The starting design was an 85-residue minibinder that lay with its first helix and its second and third strands against human SET domain-containing protein 9 (SETD9). Every structure and binding outcome described here was computed, not measured.

Target sequence: MPGRLLRGLWQRWRRYKYRFVPWIALNLSHNPRTLRYVPEESKDKVISDEDVLGTLLKVFQALFLNDFNKQSEILSMLPESVKSKYQDLLAVEHQGVKLLENRHQQQSTFKPEEILYKTLGFSVAQATSSLISAGKGVFVTKGLVPKGAVVSMYPGTVYQKYEPIFFQSIGNPFIFRCLDGVLIDGNDKGISKVVYRSCNGRDRLGPLKMSDSTWLTSEIHNPLAVGQYVNNCSNDRAANVCYQEFDVPAVFPIELKQYLPNIAYSYDKQSPLRCVVLVALRDINQGEELFSNYYTIVS

Starting binder sequence: KVRITIEGSGVDLKAYLKIRQIIDRAIQIALSLGGETVLEMRYSGKTFTVKITVEGLSEEDAERFAEQIRKIAEQLGVKVEVTIE

The two are predicted to dock like this:
Amino acid sequence: MPGRLLRGLWQRWRRYKYRFVPWIALNLSHNPRTLRYVPEESKDKVISDEDVLGTLLKVFQALFLNDFNKQSEILSMLPESVKSKYQDLLAVEHQGVKLLENRHQQQSTFKPEEILYKTLGFSVAQATSSLISAGKGVFVTKGLVPKGAVVSMYPGTVYQKYEPIFFQSIGNPFIFRCLDGVLIDGNDKGISKVVYRSCNGRDRLGPLKMSDSTWLTSEIHNPLAVGQYVNNCSNDRAANVCYQEFDVPAVFPIELKQYLPNIAYSYDKQSPLRCVVLVALRDINQGEELFSNYYTIVS
Amino acid sequence: KVRITIEGSGVDLKAYLKIRQIIDRAIQIALSLGGETVLEMRYSGKTFTVKITVEGLSEEDAERFAEQIRKIAEQLGVKVEVTIE
Repeated sequence: MPGRLLRGLWQRWRRYKYRFVPWIALNLSHNPRTLRYVPEESKDKVISDEDVLGTLLKVFQALFLNDFNKQSEILSMLPESVKSKYQDLLAVEHQGVKLLENRHQQQSTFKPEEILYKTLGFSVAQATSSLISAGKGVFVTKGLVPKGAVVSMYPGTVYQKYEPIFFQSIGNPFIFRCLDGVLIDGNDKGISKVVYRSCNGRDRLGPLKMSDSTWLTSEIHNPLAVGQYVNNCSNDRAANVCYQEFDVPAVFPIELKQYLPNIAYSYDKQSPLRCVVLVALRDINQGEELFSNYYTIVS
Repeated sequence: KVRITIEGSGVDLKAYLKIRQIIDRAIQIALSLGGETVLEMRYSGKTFTVKITVEGLSEEDAERFAEQIRKIAEQLGVKVEVTIE
């Protein structure tokens, strides 16, 4: 009996079984690392949650101010404690409405990736991967990424351990499994796209968006929200980023939630929203492609 | 407004794939007609319900969409309920 034939059949079966069995059944497994290759003894956090939060607030604040004309309408519906943070800018806009109308194009001329560069000293974007047949990848397009920097975010709908992820899970290579069994569906097409948009519409409060849906489009407003296209490392391509889980704290500014590329599937607001960031393991030069130390079993 | 409801219980994987195909086709056709799609999926025990709501279609497009979905479901042997409001 040829061992090479049996080995080929087992490998086909491993890939094939995830196309047949819904993720809810697999997610209830007592082996929580079967779908994510990270040794259990490894530290999953390279930087503190405070450093992650500080970076996200800095970037989201810069994105918010870059588009302030649209944001002033949102601010008018928010509590005074929130509006007071922008009181000087609101006063200037009110007094200089005619001048700003003559120059309002300049406030909207900076692209999100330029804001990212001005804020963090580097920028990232999707492009064709340097790996043959890998499709898209993510590259450092400007500047230098220092070790420990938040480089990207993994977008998508967030499912708690027991929530139904059925039809969107079949043949879906963009499902990220957190250590505790929380799933993030980062697929920007088909059923996954429609589910995310349905949840985003559910949670919207008038003009105020409680999550970013632009990662599903060709014009991404949060330039960090490209993490689903970061390819896995290999023998030939060492990892230069890692995934790090982060729960959005209750104190997160409500006016900045529009840039979070994640939304909870259920209405239950008792659990914090899970996000996943990608953190640099070393300095990453301009022009380099990002590669993670995480393996997705389903392709 | 067009509503598609698909219910099932204890179905095998082949049935899941056929239902998945109906959902995918409904989303594609709705997009091509300029409709906006809302998708809800519920699971309770061994049963599930998929509700697809498409808004923003003309009466003629809604009828054509509903007929296309019924034909696809019939070809796949999947029971669906399609209503127009």

Binder residues Tyr16, Ile19, Arg20, Ile23, Met41, Phe48 and Val50 gathered around target Phe167, while Ile23, Ile27, Thr37 and Leu39 covered a helical patch at target Ile191 and Val194. Binder Arg20 hydrogen-bonded to the backbone of target Phe167 and Ile170, and the second strand made backbone hydrogen bonds to target Ser198 and Tyr265.

## Round 1

Binder tyrosine 16 was changed to isoleucine and leucine 39 to glutamine; their side chains had touched target Phe167 and Val194, respectively. The modelled interface deteriorated sharply, and the start remained the running best. No reliable pose emerged. Losing an aromatic ring or putting an amide against a nonpolar surface could each have been responsible.

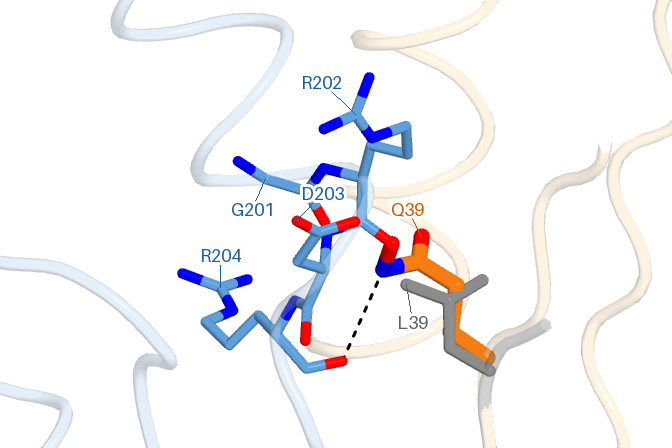
Leucine 39 to glutamine near target Gly201 to Arg204, with the old binder overlaid on the new pose (old side chain gray, new orange, target blue). Here and below, any dashes link polar atoms that lie close in one sampled model; the text follows the consensus of the predictions, so the two can differ.

## Round 2

Tyrosine 16 to leucine was paired with threonine 37 to lysine, altering binder contacts with target Phe167 and Val194. The pair was predicted to weaken binding greatly and was dropped. The binder could not be placed with confidence, perhaps because of the missing ring, the charge beside a hydrophobic patch, or both.

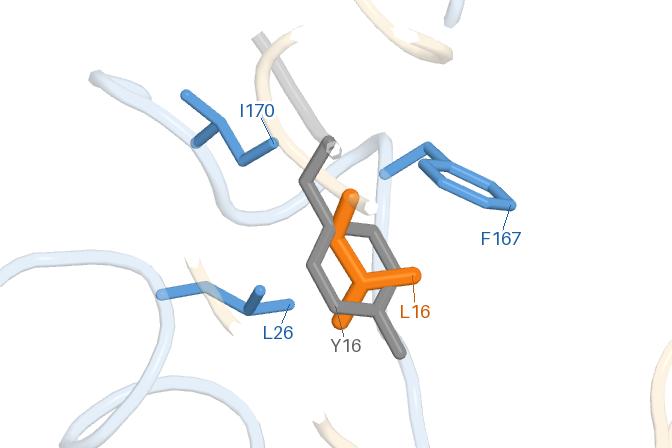
Tyrosine 16 to leucine, with target Leu26, Phe167 and Ile170.

## Round 3

Binder methionine 41, which rested on target Phe167 and made a backbone hydrogen bond to Tyr265, became threonine. Predicted affinity decreased steeply, so methionine stayed. The pose was uncertain, but short, polar threonine probably could not replace the longer nonpolar side chain against the ring.

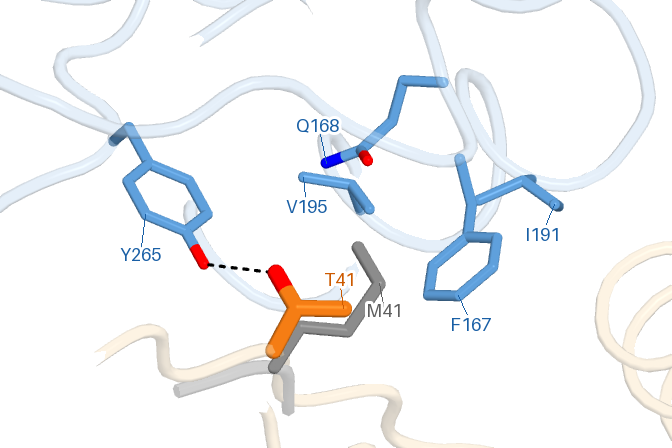
Methionine 41 to threonine, with target Phe167, Gln168 and Tyr265.

## Round 4

Two binder neighbours of target Phe167 changed together: tyrosine 16 to phenylalanine and methionine 41 to leucine. The modelled interface improved greatly, making this the running best.

Both kept their hold on Phe167, while Phe16 also reached target Phe166 and Leu41 reached Gln168. Elsewhere, binder Arg20 gained contact with target Ile170, and Leu39 with Ile191. A ring without a hydroxyl and a less flexible aliphatic side chain may fit this hydrophobic site more closely, although their contributions were not separated.

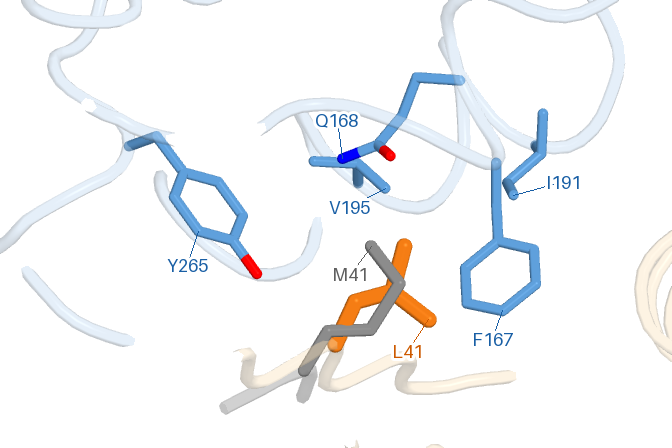
Methionine 41 to leucine, with target Phe167, Gln168 and Tyr265.

## Round 5

Binder leucine 39, lying on target Ile191, Val194 and Val195, became phenylalanine, and phenylalanine 48, beside target Phe167, became isoleucine. This was predicted to destabilize the complex severely and was not kept. No dependable pose was found. Crowding at position 39 and lost aromatic packing at 48 were both plausible causes.

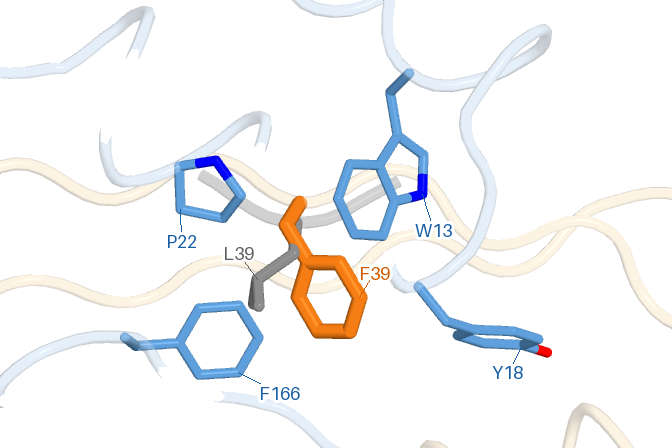
Leucine 39 to phenylalanine, overlaid on the new pose near target Trp13, Tyr18, Pro22 and Phe166.

## Round 6

Isoleucine 23 to phenylalanine accompanied threonine 37 to tyrosine. The old binder residues had met target Phe167 and Ile191, and Val194, respectively. Predicted affinity decreased markedly, leaving the running best unchanged. The binding mode was unresolved; either ring may have been too large for a site occupied by a compact, branched residue.

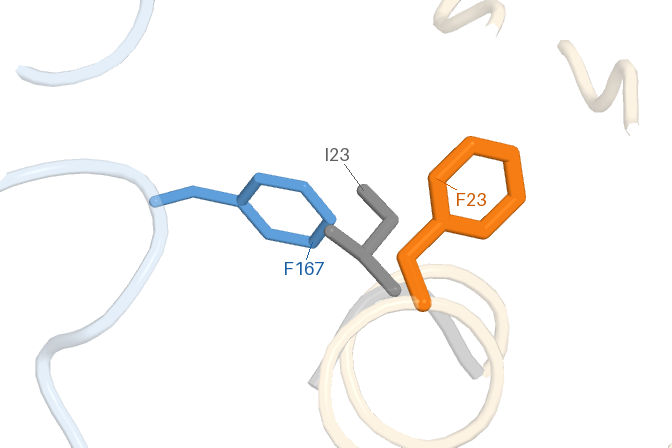
Isoleucine 23 to phenylalanine, overlaid on the new pose near target Phe167.

## Round 7

On the binder's second strand, threonine 37 became valine and leucine 39 became isoleucine, both at the patch around target Val194. The pair was predicted to strengthen binding and was carried forward. Both positions kept their partners, while binder Arg20 lost contact with target Ile191. Valine has a methyl in place of threonine's hydroxyl, which probably suited Val194 without adding much bulk.

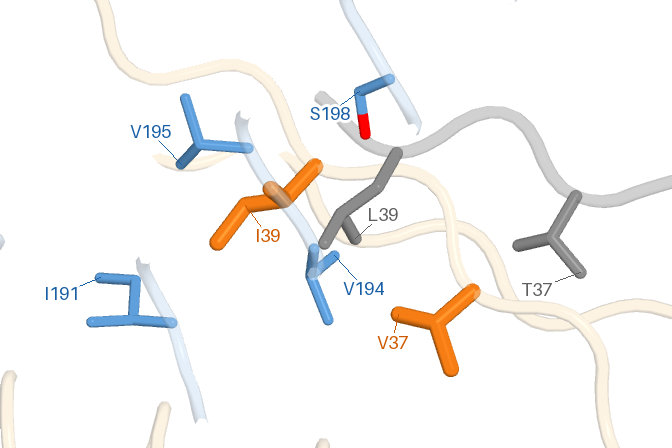
Leucine 39 to isoleucine and threonine 37 to valine, with target Ile191, Val194, Val195 and Ser198.

## Round 8

Binder isoleucine 23, which bridged target Phe167 and Ile191, was changed to glutamine. The substitution was predicted to impair binding severely and was discarded. No trustworthy pose resulted, suggesting that a polar amide was poorly tolerated between these hydrophobic side chains.

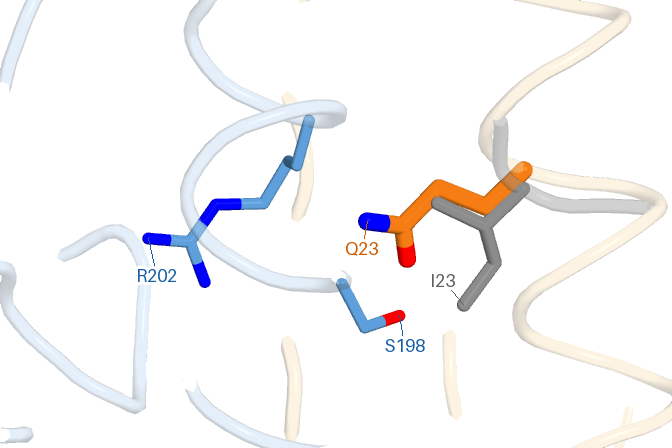
Isoleucine 23 to glutamine, overlaid on the new pose near target Ser198 and Arg202.

## Round 9

Binder valine 38, which only grazed target Ser198, became glutamine. Predicted affinity was essentially unchanged, and valine was retained. Gln38 merely brushed target Val194 and Ser198, consistent with a peripheral position. New contacts elsewhere, including a hydrogen bond from binder Tyr43 to the backbone of target Phe167, brought no evident benefit.

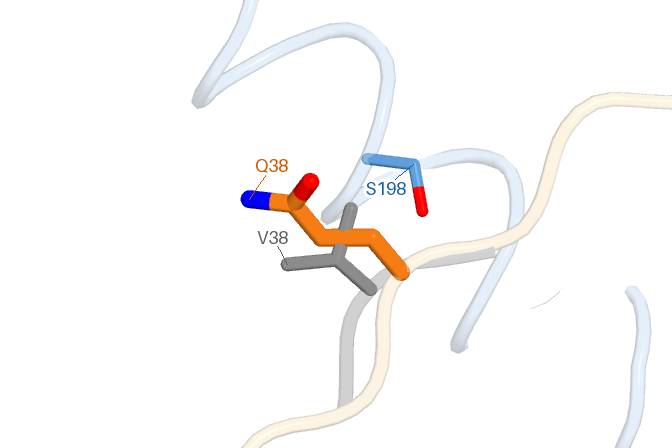
Valine 38 to glutamine, with target Ser198.

## Round 10

Leucine 31, on the binder's first helix and without a stable target contact, was changed to valine. The modelled interface was about as good as before, so leucine stayed. Val31 also made no lasting contact, which may explain the indifference, although binder Glu36 gained a salt bridge with target Arg197.

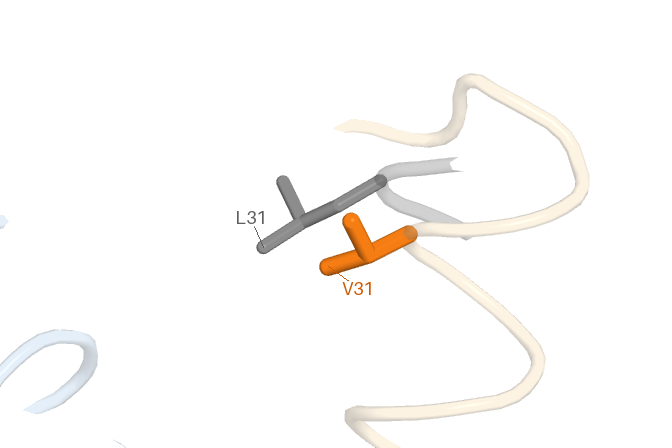
Leucine 31 to valine, with no target residue close enough to draw.

## Round 11

The same unengaged binder residue, leucine 31, next became glutamate. Predicted affinity increased, and this variant became the running best. Glu31 formed a salt bridge with target Arg197. Since valine had made no difference, the gain probably came from placing a negative charge within reach of the arginine.

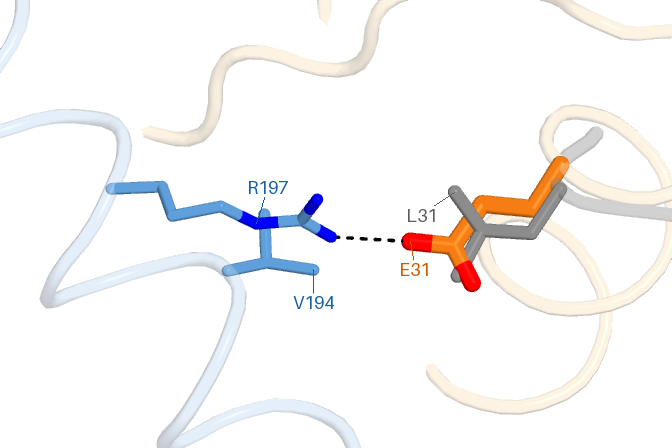
Leucine 31 to glutamate, with target Val194 and Arg197.

## Round 12

Binder isoleucine 27, seated against target Ile191 and Val194, was changed to serine. The modelled interface deteriorated greatly, and isoleucine was kept. Ser27 scarcely reached Val194, and binder Ile23 lost target Phe167. The small polar residue probably left a gap that a new hydrogen bond from binder Asp24 to the backbone of target Ile191 could not offset.

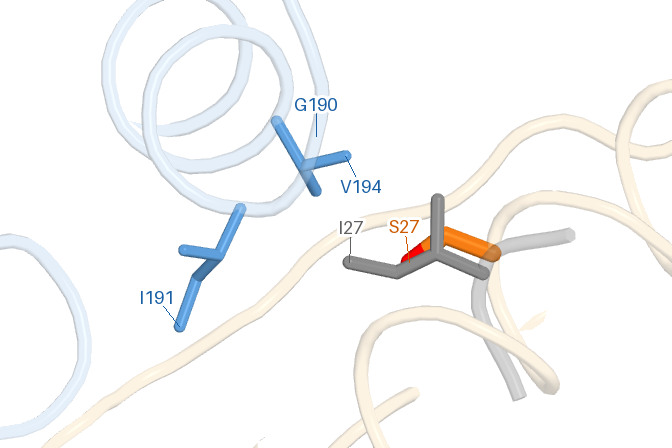
Isoleucine 27 to serine, with target Gly190, Ile191 and Val194.

## Round 13

Binder isoleucine 39, covering target Ile191, Val194 and Val195, was returned to leucine. Predicted binding held about level, and the running best kept isoleucine. Leucine made the same contacts. Elsewhere, gains such as a hydrogen bond from binder Arg42 to target Tyr265 accompanied losses that included the Glu31 salt bridge. The similarity of the two isomers suggested that Val37 accounted for most of the gain in round 7.

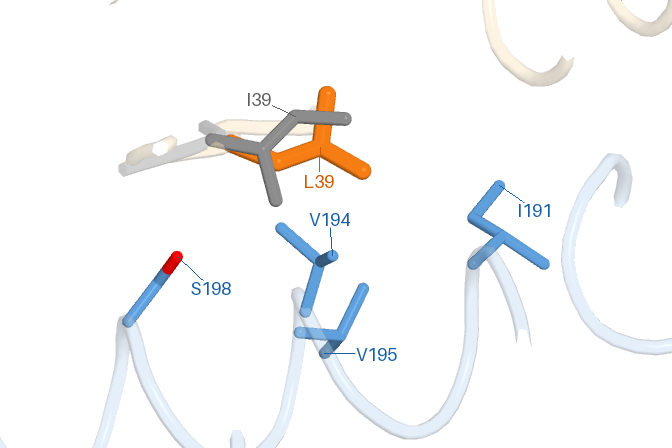
Isoleucine 39 to leucine, with target Ile191, Val194, Val195 and Ser198.

## Round 14

Isoleucine 19 to tyrosine and leucine 41 to threonine altered two binder residues touching target Phe167, with Leu41 also meeting Gln168. Together they were predicted to destabilize the complex strongly, and neither was kept.

Tyr19 still touched Phe167, whereas Thr41 hydrogen-bonded to target Tyr265 but no longer rested on Phe167 or Gln168. That loss was a likely cause, given round 3, though tyrosine may have contributed.

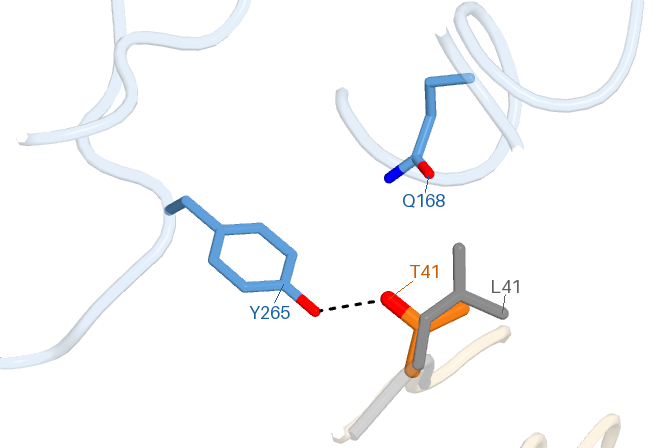
Leucine 41 to threonine, overlaid on the new pose near target Gln168 and Tyr265.

## Final design and target preferences

The round 11 variant was the best overall, with a confidently modelled interface and much stronger predicted binding than the start. It differed by carrying Phe16, Glu31, Val37, Ile39 and Leu41.

Final binder sequence: KVRITIEGSGVDLKAFLKIRQIIDRAIQIAESLGGEVVIELRYSGKTFTVKITVEGLSEEDAERFAEQIRKIAEQLGVKVEVTIE

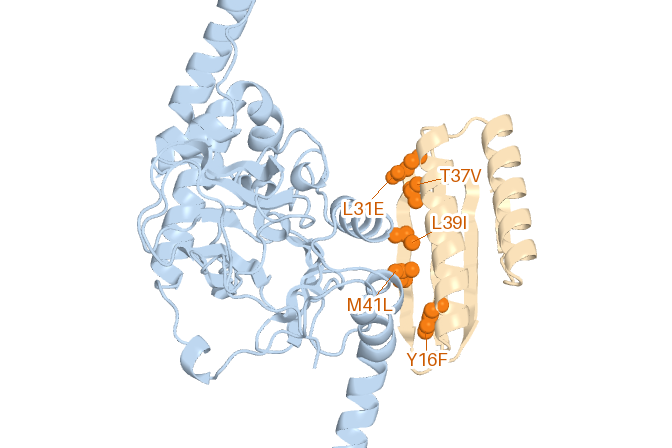
The whole final complex, with the target pale blue, the binder pale orange and side chains that differ from the start as orange spheres.

The predictions favored a hydrophobic enclosure for target Phe167, built from binder Phe16, Ile19, Ile23, Leu41, Tyr43, Phe48 and Val50. Over target Ile191, Val194 and Val195, they favored aliphatic binder residues: isoleucine at 23 and 27, valine at 37, and isoleucine or leucine at 39. Glutamate at 31 complemented target Arg197, whereas position 38 accepted valine or glutamine. The hydrogen bonds from binder Arg20 and the second-strand backbone persisted, although their importance was not tested directly.

The predictions disfavored polar replacements at binder positions 23, 27 and 41. Less certainly, because these came only in pairs, they argued against aliphatic residues at 16 and 48, aromatic rings at 19, 23, 37 and 39, lysine at 37 and glutamine at 39.